Nanobody mutations at an interface with archaeal CutA

A strand-borne tryptophan was the most distinctive residue of this site on the target, the archaeal divalent-cation tolerance protein CutA. The site also included several glutamates, two helical stretches and a loop.

Target sequence: MKPLLIYITASTKQEAEQISEILIKKKLASCVNILPEIQSHYIWNGKLQKEKEVLMLVKTFDAKYKQVESTIKKIHSYETPCIVAIPIIKGNEAYLRWSKQCM

Starting nanobody (VHH): DVQLVESGGGLVQPGGSLRLSCAYSGSGSIIKRMDWYRQAPGKERELVAGIRRVMHPSADSTNYADSVKGRFTISRDSAKNTVYLQMNSLKPEDTAVYYCNANVLLNYEVNNYWGQGTQVTVSS

The predicted pose of the binder on its target:
């Protein structure tokens, strides 16, 4: 199993906390870090937008990705949420063993 | 508890305008989607307009029934937990009770909630 870091944005801290709790309870993640305020810049309808969002970093494994994505899509306030996976190519072995045991 | 309260209905002449409001309240809940429906006497309830957040807090997508396109505009104000329906160029056939509907996440479950409705009457 390959470890993944899943990058997810959410609209509010409350939303991120609810998603995090579900992922942990379902054993789909070992840990979720929540950065309660990031600034997002993007173009929408031809206009530059600048606004605050919340960032989630989900520690999990490739075998869990489909379940993580489907779980988030069901409850996320966005119709098409940002959910992208980043492979963890190296890590502290003891930490990764603990992470796997959570699942 | 989740509550939706509509306001802004009334009597208006053909060609006139009204703005409906739907105020949302509900601690610990997250709105996924909000829609306006209407029901005329003797007819089934029909979707009028919907609004949803696509991938960022201000990246809204809207949809409209064909009968109201170009005349009605749905919008929201996240700071006030309120969704609006701006109705322009009103016609007698727009006479109906207008309902707010929300798709809401609460206690890890997604459910639909309805307001009580507000009457719109378009008459000379």
């Amino acid at each position: 199993m390959k470890p993944l870091l899943i990058y997810i944005t959410a609209s509010t801290k409350q939303e991120a906390e609810q998603i995090s709790e579900i992922l942990i309870k379902k054993k789909l993640a070992s840990c979720v870090n929540i950065l309660p305020e990031i600034q997002s810049h993007y173009i929408w309808n031809g206009k530059l937008q600048k606004e605050k969002e919340v960032l989630m970093l989900v520690k999990t494994f490739d075998a869990k990705y489909k379940q993580v994505e489907s779980t988030i899509k069901k409850i996320h306030s966005y119709e098409t949420p940002c959910i992208v996976a980043i492979p963890i190519i190296k890590g502290n072995e003891a930490y990764l063993r603990w992470s796997k045991q959570c699942m | 508890d989740v509550q939706l309260v509509e306001s802004g209905g009334g009597l208006v002449q053909p060609g006139g305008s009204l703005r409906l409001s739907c105020a949302y309240s509900g601690s610990g809940s997250i709105i996924k989607r909000m829609d306006w429906y209407r029901q005329a006497p003797g007819k089934e309830r029909e979707l009028v307009a919907g609004i949803r957040r696509v991938m960022h807090p201000s990246a809204d997508s809207t949809n409209y029934a064909d009968s109201v396109k170009g005349r009605f505009t749905i919008s929201r104000d996240s700071a006030k937990n309120t969704v609006y329906l701006q109705m322009n160029s009103l016609k007698p056939e727009d006479t109906a009770v207008y309902y707010c509907n929300a798709n809401v996440l609460l206690n890890y479950e997604v459910n639909n909630y309805w307001g009580q409705g507000t009457q719109v009457t378009v008459s000379s």

All structures and binding effects described here were predicted by computation, and none was measured. Residues are numbered sequentially along each chain, without an antibody numbering scheme.

Initially, the binder's CDR1 lay against target residues Q14–Q18 and K74–S77. CDR2 reached the strands carrying W44, E51 and E53 and the loop around E79, while CDR3 met the helical residues Q18, E21, I22 and I75. Each mutant was made from, and compared with, the best design so far, termed the parent.

(1) R52Y+Y108H. Binder R52 in CDR2 had formed a salt bridge with target E79, and Y108 in CDR3 had rested against E21 and I22, hydrogen-bonding to E21. Predicted affinity was essentially unchanged, and the parent was kept. Y52 still touched E79 without the charge pairing, and H108 preserved the E21 bond and I22 contact, which may explain the tolerance.

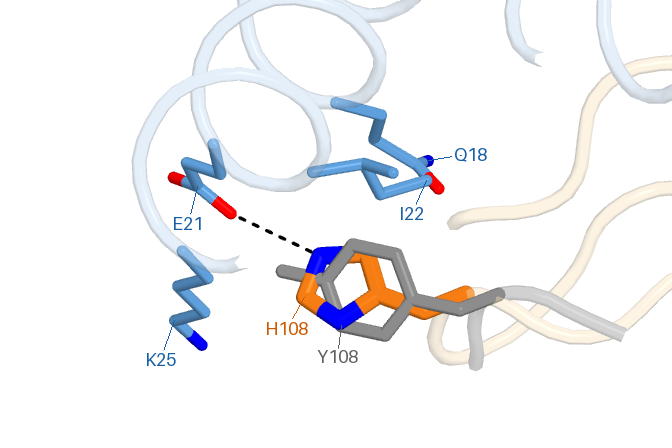
Binder Y108H beside target Q18, E21, I22 and K25, with the old side chain gray, the new one orange and target residues blue. Each close-up shows one of several predicted models, with close polar atoms joined by dashes; the text counts only contacts that most of the models share.

(2) I30E+M55Y. Binder I30 in CDR1 had contacted target Q14 and E15, and M55 in CDR2 had touched T80. The mutant was predicted to bind about as well as the parent and was set aside. E30 hydrogen-bonded to target S11 and T12 but sat near the like charge of E15, while Y55 added contact with W44. Gains and penalties may have cancelled.

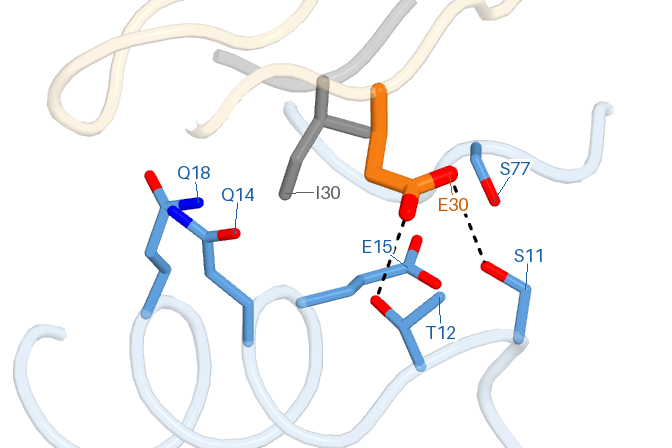
Binder I30E with target S11, T12, Q14 and E15.

(3) I30V+K32R. In CDR1, I30 had leaned on target Q14 and E15, while K32 had touched H76 and S77 and hydrogen-bonded to the backbone of K74 and H76. Predicted affinity rose, and this mutant became the parent. V30 retained the E15 contact, and R32 bonded to the backbone of K74, I75 and H76. Arginine's broad guanidinium group plausibly suited the carbonyls exposed at this helix end, although this comparison could not apportion credit between the mutations.

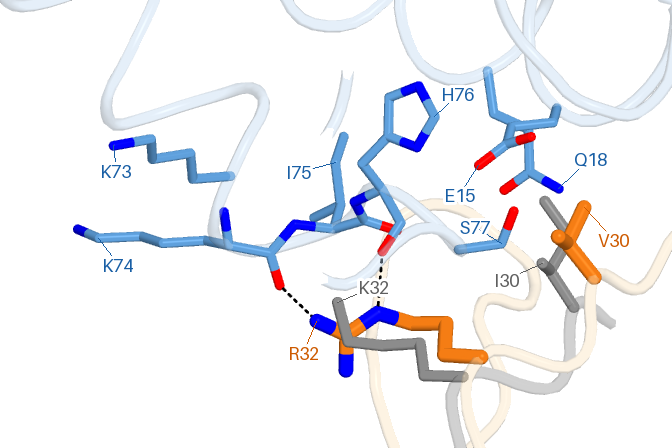
Binder I30V+K32R with target E15, Q18 and K73–S77.

(4) P57Y. Binder P57 in CDR2 had lain against target E51, E53 and Y78. There was no clear predicted gain or loss, so proline stayed. Y57 reached target S11 and made backbone hydrogen bonds with E51, E53 and Y78, but binder R53 lost its bond to S11, possibly offsetting these additions.

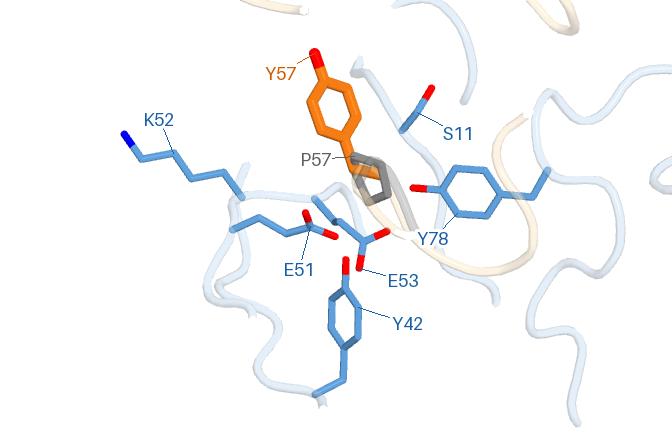
Binder P57Y with target S11, E51, E53 and Y78.

(5) V54L. Binder V54 in CDR2 had touched target W44 and paired, backbone to backbone, with E79 and T80. The mutant was predicted to bind more tightly and became the parent. L54 kept those interactions and also pressed against E79. Binder R52 gained hydrogen bonds to the target backbone at H76, S77 and Y78, although binder M55 left T80 and framework residue D60 lost its bond to W44. The benefit may have been indirect, with CDR2 settling differently once the β-branched valine was gone.

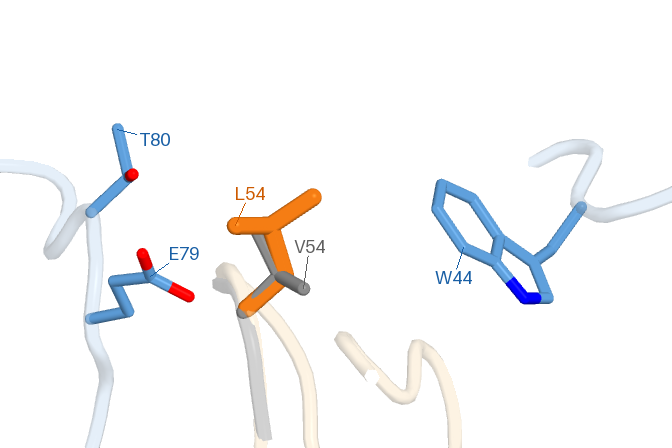
Binder V54L with target W44, E79 and T80.

(6) R32N. Binder R32 had bonded to the target backbone from K74 to H76 and contacted I75 and S77. The result was a predicted loss, and arginine was retained. N32 kept only the I75 bond and S77 contact, probably because its short, neutral side chain could not span the helix end.

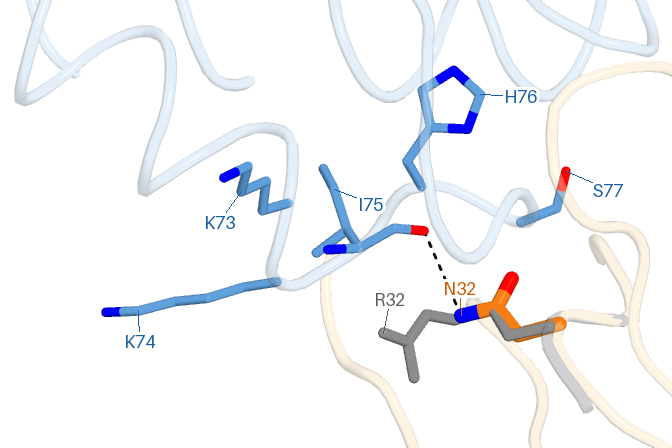
Binder R32N with target K73–S77.

(7) M55G+P57E. Binder M55 had rested on target W44, and P57 on E51 and E53. Predicted affinity fell, and the pair was dropped. G55 lost W44 and only grazed the target, while E57 made backbone bonds to E51 and Y78 but brought negative charge to an acidic patch. Lost packing, greater loop flexibility or repulsion could each have contributed.

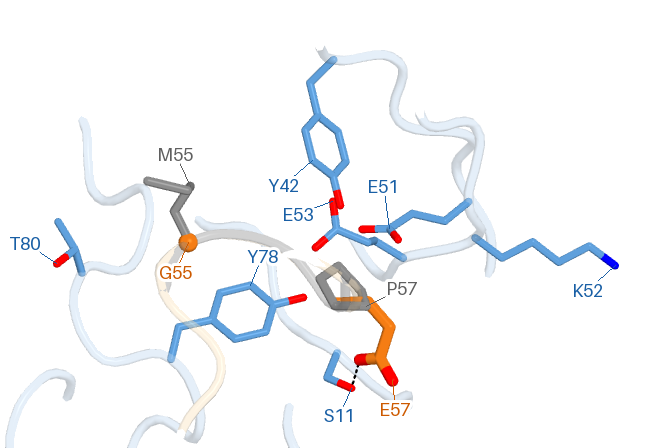
Binder M55G+P57E with target E51, E53, Y78 and T80.

(8) R32M+M55Y. Binder R32 had engaged the target's K74–H76 backbone, and M55 had touched W44. This mutant was predicted to bind far more weakly and was discarded. Y55 contacted W44 and T80, whereas M32 merely lay against I75, which binder V110 no longer reached. Methionine's lack of side-chain hydrogen-bond donors was a likely cause, though neither mutation was tested alone.

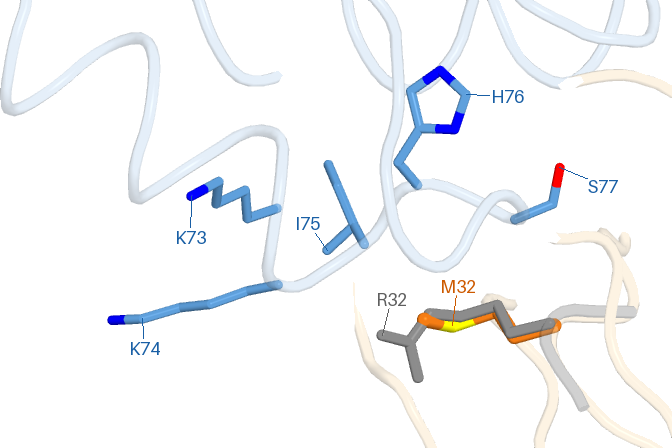
Binder R32M with target K73–S77.

(9) R32K. This reversion replaced the binder arginine that had bonded to target K74, I75 and H76. Predicted affinity fell sharply, so the parent stood. K32 bonded to the backbone of K73, K74 and H76, but binder R52 lost its bonds to H76–Y78. Positive charge alone thus seemed insufficient, and arginine may also have supported the arrangement that let R52 engage the target loop.

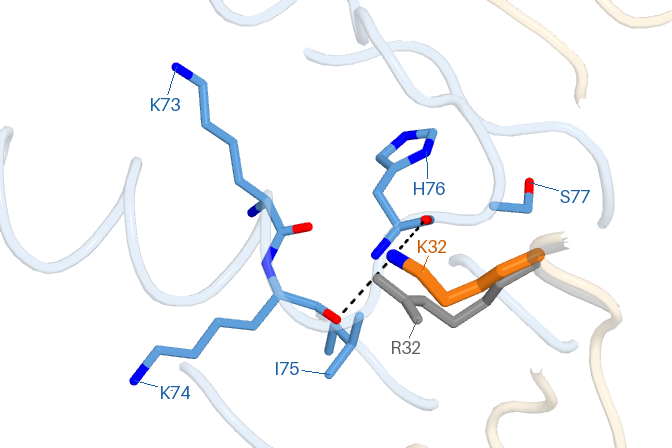
Binder R32K with target K73–S77.

(10) P57Y. In the parent now carrying L54, binder P57 had contacted target E51 and E53. The mutation was expected neither to help nor to hurt, and was not adopted. Y57 again reached S11 and formed backbone bonds with E51, E53 and Y78. These may only have compensated for the loss of proline's rigidity.

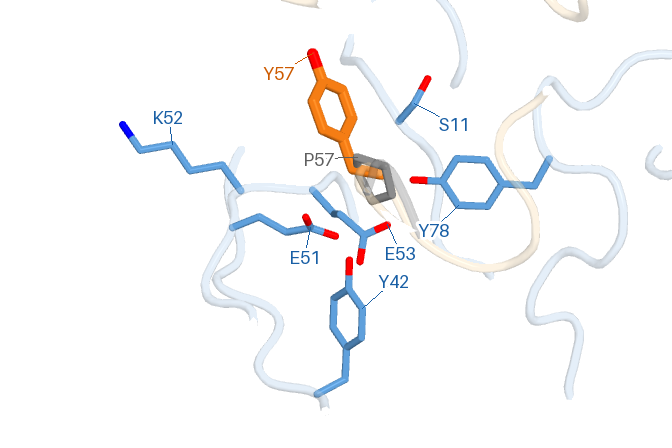
Binder P57Y with target S11, Y42, E51, E53 and Y78.

(11) Y108I. Binder Y108 had lain across target Q18, E21 and I22, bonding to Q18 through its backbone and to E21 through its hydroxyl. Predicted affinity held steady, and tyrosine was kept. I108 preserved all but the E21 bond, suggesting that covering this helix mattered more than the hydroxyl did.

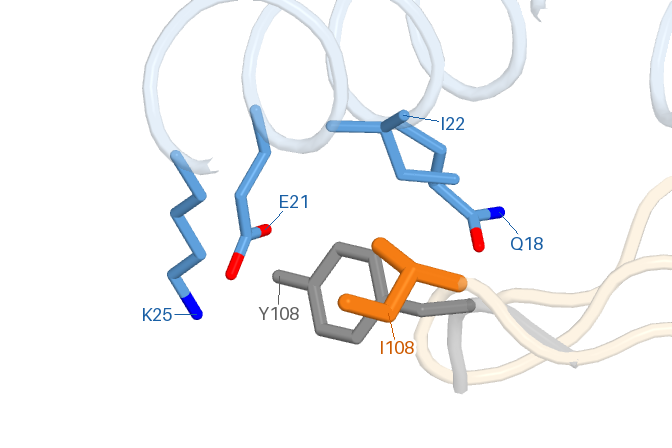
Binder Y108I with target Q18, E21, I22 and K25.

(12) P57Y+L106R. Binder P57 had sat against target E51 and E53, while L106 in CDR3 had only brushed Q18. Little changed in predicted binding, and the parent remained. Y57 repeated its earlier contacts, and R106 stayed at the fringe of Q18, apparently too peripheral to matter much.

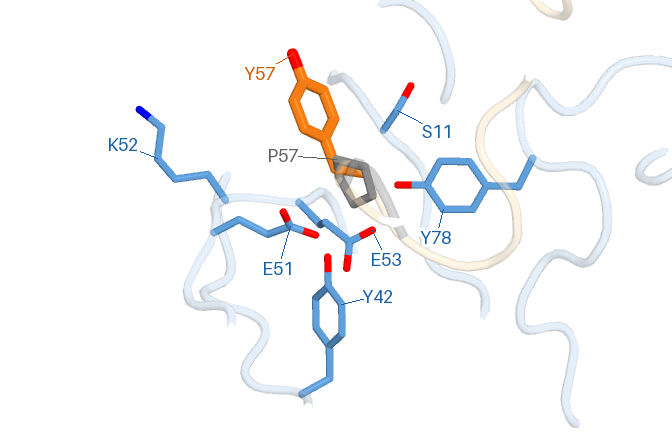
Binder P57Y near target S11, E51, E53 and Y78.

(13) L54R. Binder L54 had contacted target W44 and E79 and paired with the backbone of E79 and T80. The mutant was predicted to bind much like the parent and was not carried forward. R54 lost the side-chain contacts but kept the backbone pairing, implying that leucine's own packing was dispensable.

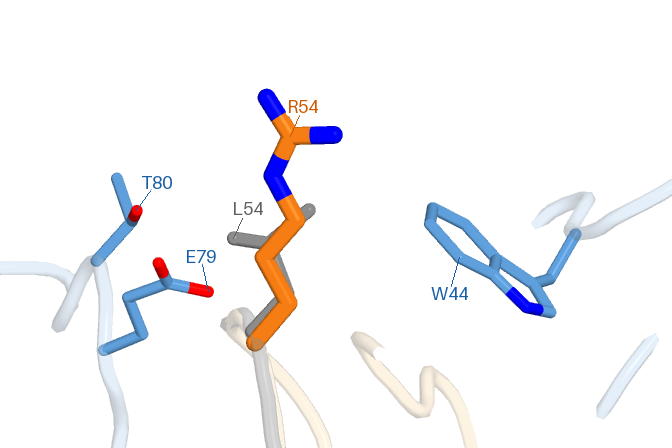
Binder L54R with target W44, E79 and T80.

(14) R32E. Binder R32 had donated hydrogen bonds to the target backbone at K74–H76. A large predicted loss followed, and the mutant was rejected. E32 made only a main-chain bond with S77, binder R52 lost its bonds to H76 and S77, and binder V30 left E15. A carboxylate cannot donate to carbonyls and was probably repelled by the partially negative end of the helix.

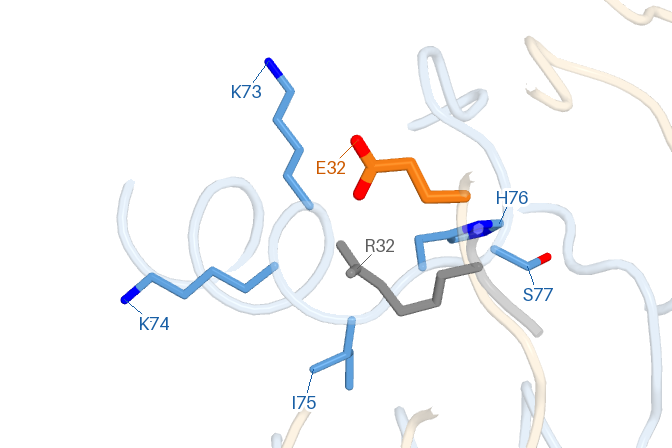
Binder R32E with target K73–S77.

(15) V30I. Binder V30, here returned to its starting identity, had touched target E15. The reversion was expected to hurt, so valine stayed. I30 also touched E15, and the contacts did not explain the preference for the smaller residue.

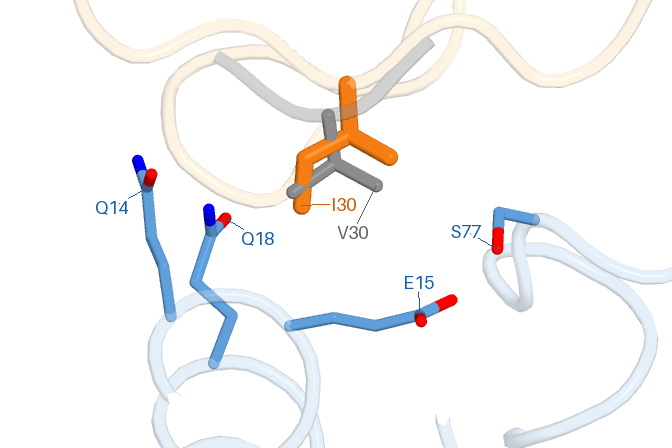
Binder V30I with target Q14, E15, Q18 and S77.

(16) G28S+S58G. Binder G28 in CDR1 had scarcely reached target Q18. S58 in CDR2 had made backbone bonds to Y42 and E51 and a side-chain bond to E51. Predicted affinity stayed level, and neither mutation was kept. S28 remained marginal, while G58 preserved the backbone bonds, suggesting that the hydroxyl at 58 contributed little.

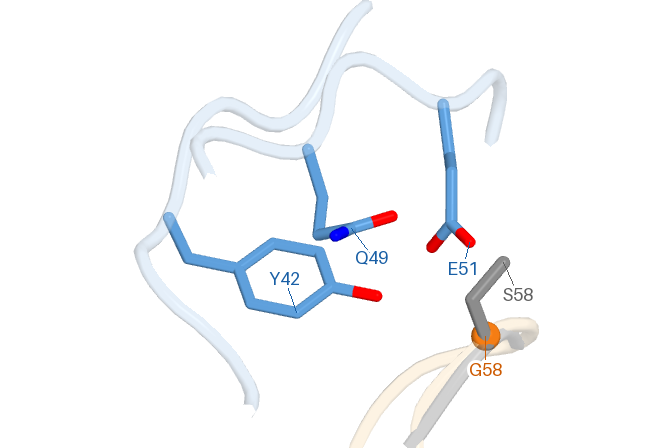
Binder S58G with target Y42, Q49 and E51.

(17) H56K+L105N. Binder H56 in CDR2 had touched target Y42 and hydrogen-bonded to E53, and L105 in CDR3 had contacted Q18 and I75. The mutant was predicted to bind more weakly and was dropped. K56 formed a salt bridge with E53 and N105 bonded to Q18, but binder R32 traded its I75 bond for one to K73, and binder R52 lost its bonds to H76 and S77. That disturbance may have outweighed the new polar contacts, though it could not be assigned to either mutation.

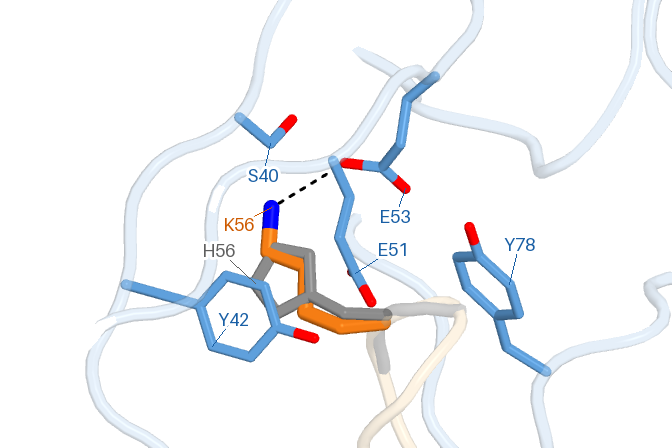
Binder H56K with target S40, Y42, E51, E53 and Y78.

The best design was mutant 5, carrying I30V+K32R+V54L. It was predicted to bind far more tightly than the starting nanobody, and its interface was modelled with confidence.

Final sequence: DVQLVESGGGLVQPGGSLRLSCAYSGSGSVIRRMDWYRQAPGKERELVAGIRRLMHPSADSTNYADSVKGRFTISRDSAKNTVYLQMNSLKPEDTAVYYCNANVLLNYEVNNYWGQGTQVTVSS

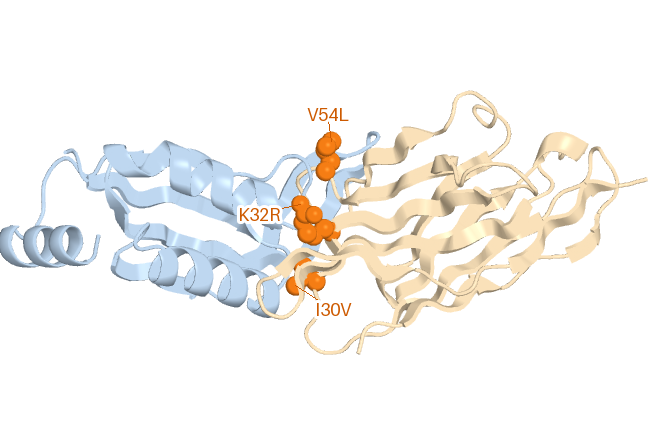
The final complex, with the target pale blue, the binder pale orange and the side chains changed by I30V+K32R+V54L as orange spheres.

Above all, the predictions favored a binder that offered hydrogen bonds to the target backbone from K74 to Y78. Arginine at binder position 32 outperformed lysine, asparagine and glutamate, and R52 extended this network in the best design. Valine was preferred to isoleucine at 30. At 54, whose backbone paired with target E79 and T80, leucine surpassed valine and arginine served about as well as leucine.

Around this core, binder M55 met target W44, H56 met Y42 and E53, and L105 met Q18 and I75. The predictions tentatively favored keeping these, since they were changed only in double mutants. Position 57 accepted proline or tyrosine, and 108 tyrosine or isoleucine. The changes to avoid were replacing R32, even with lysine, and the pairs M55G+P57E and H56K+L105N.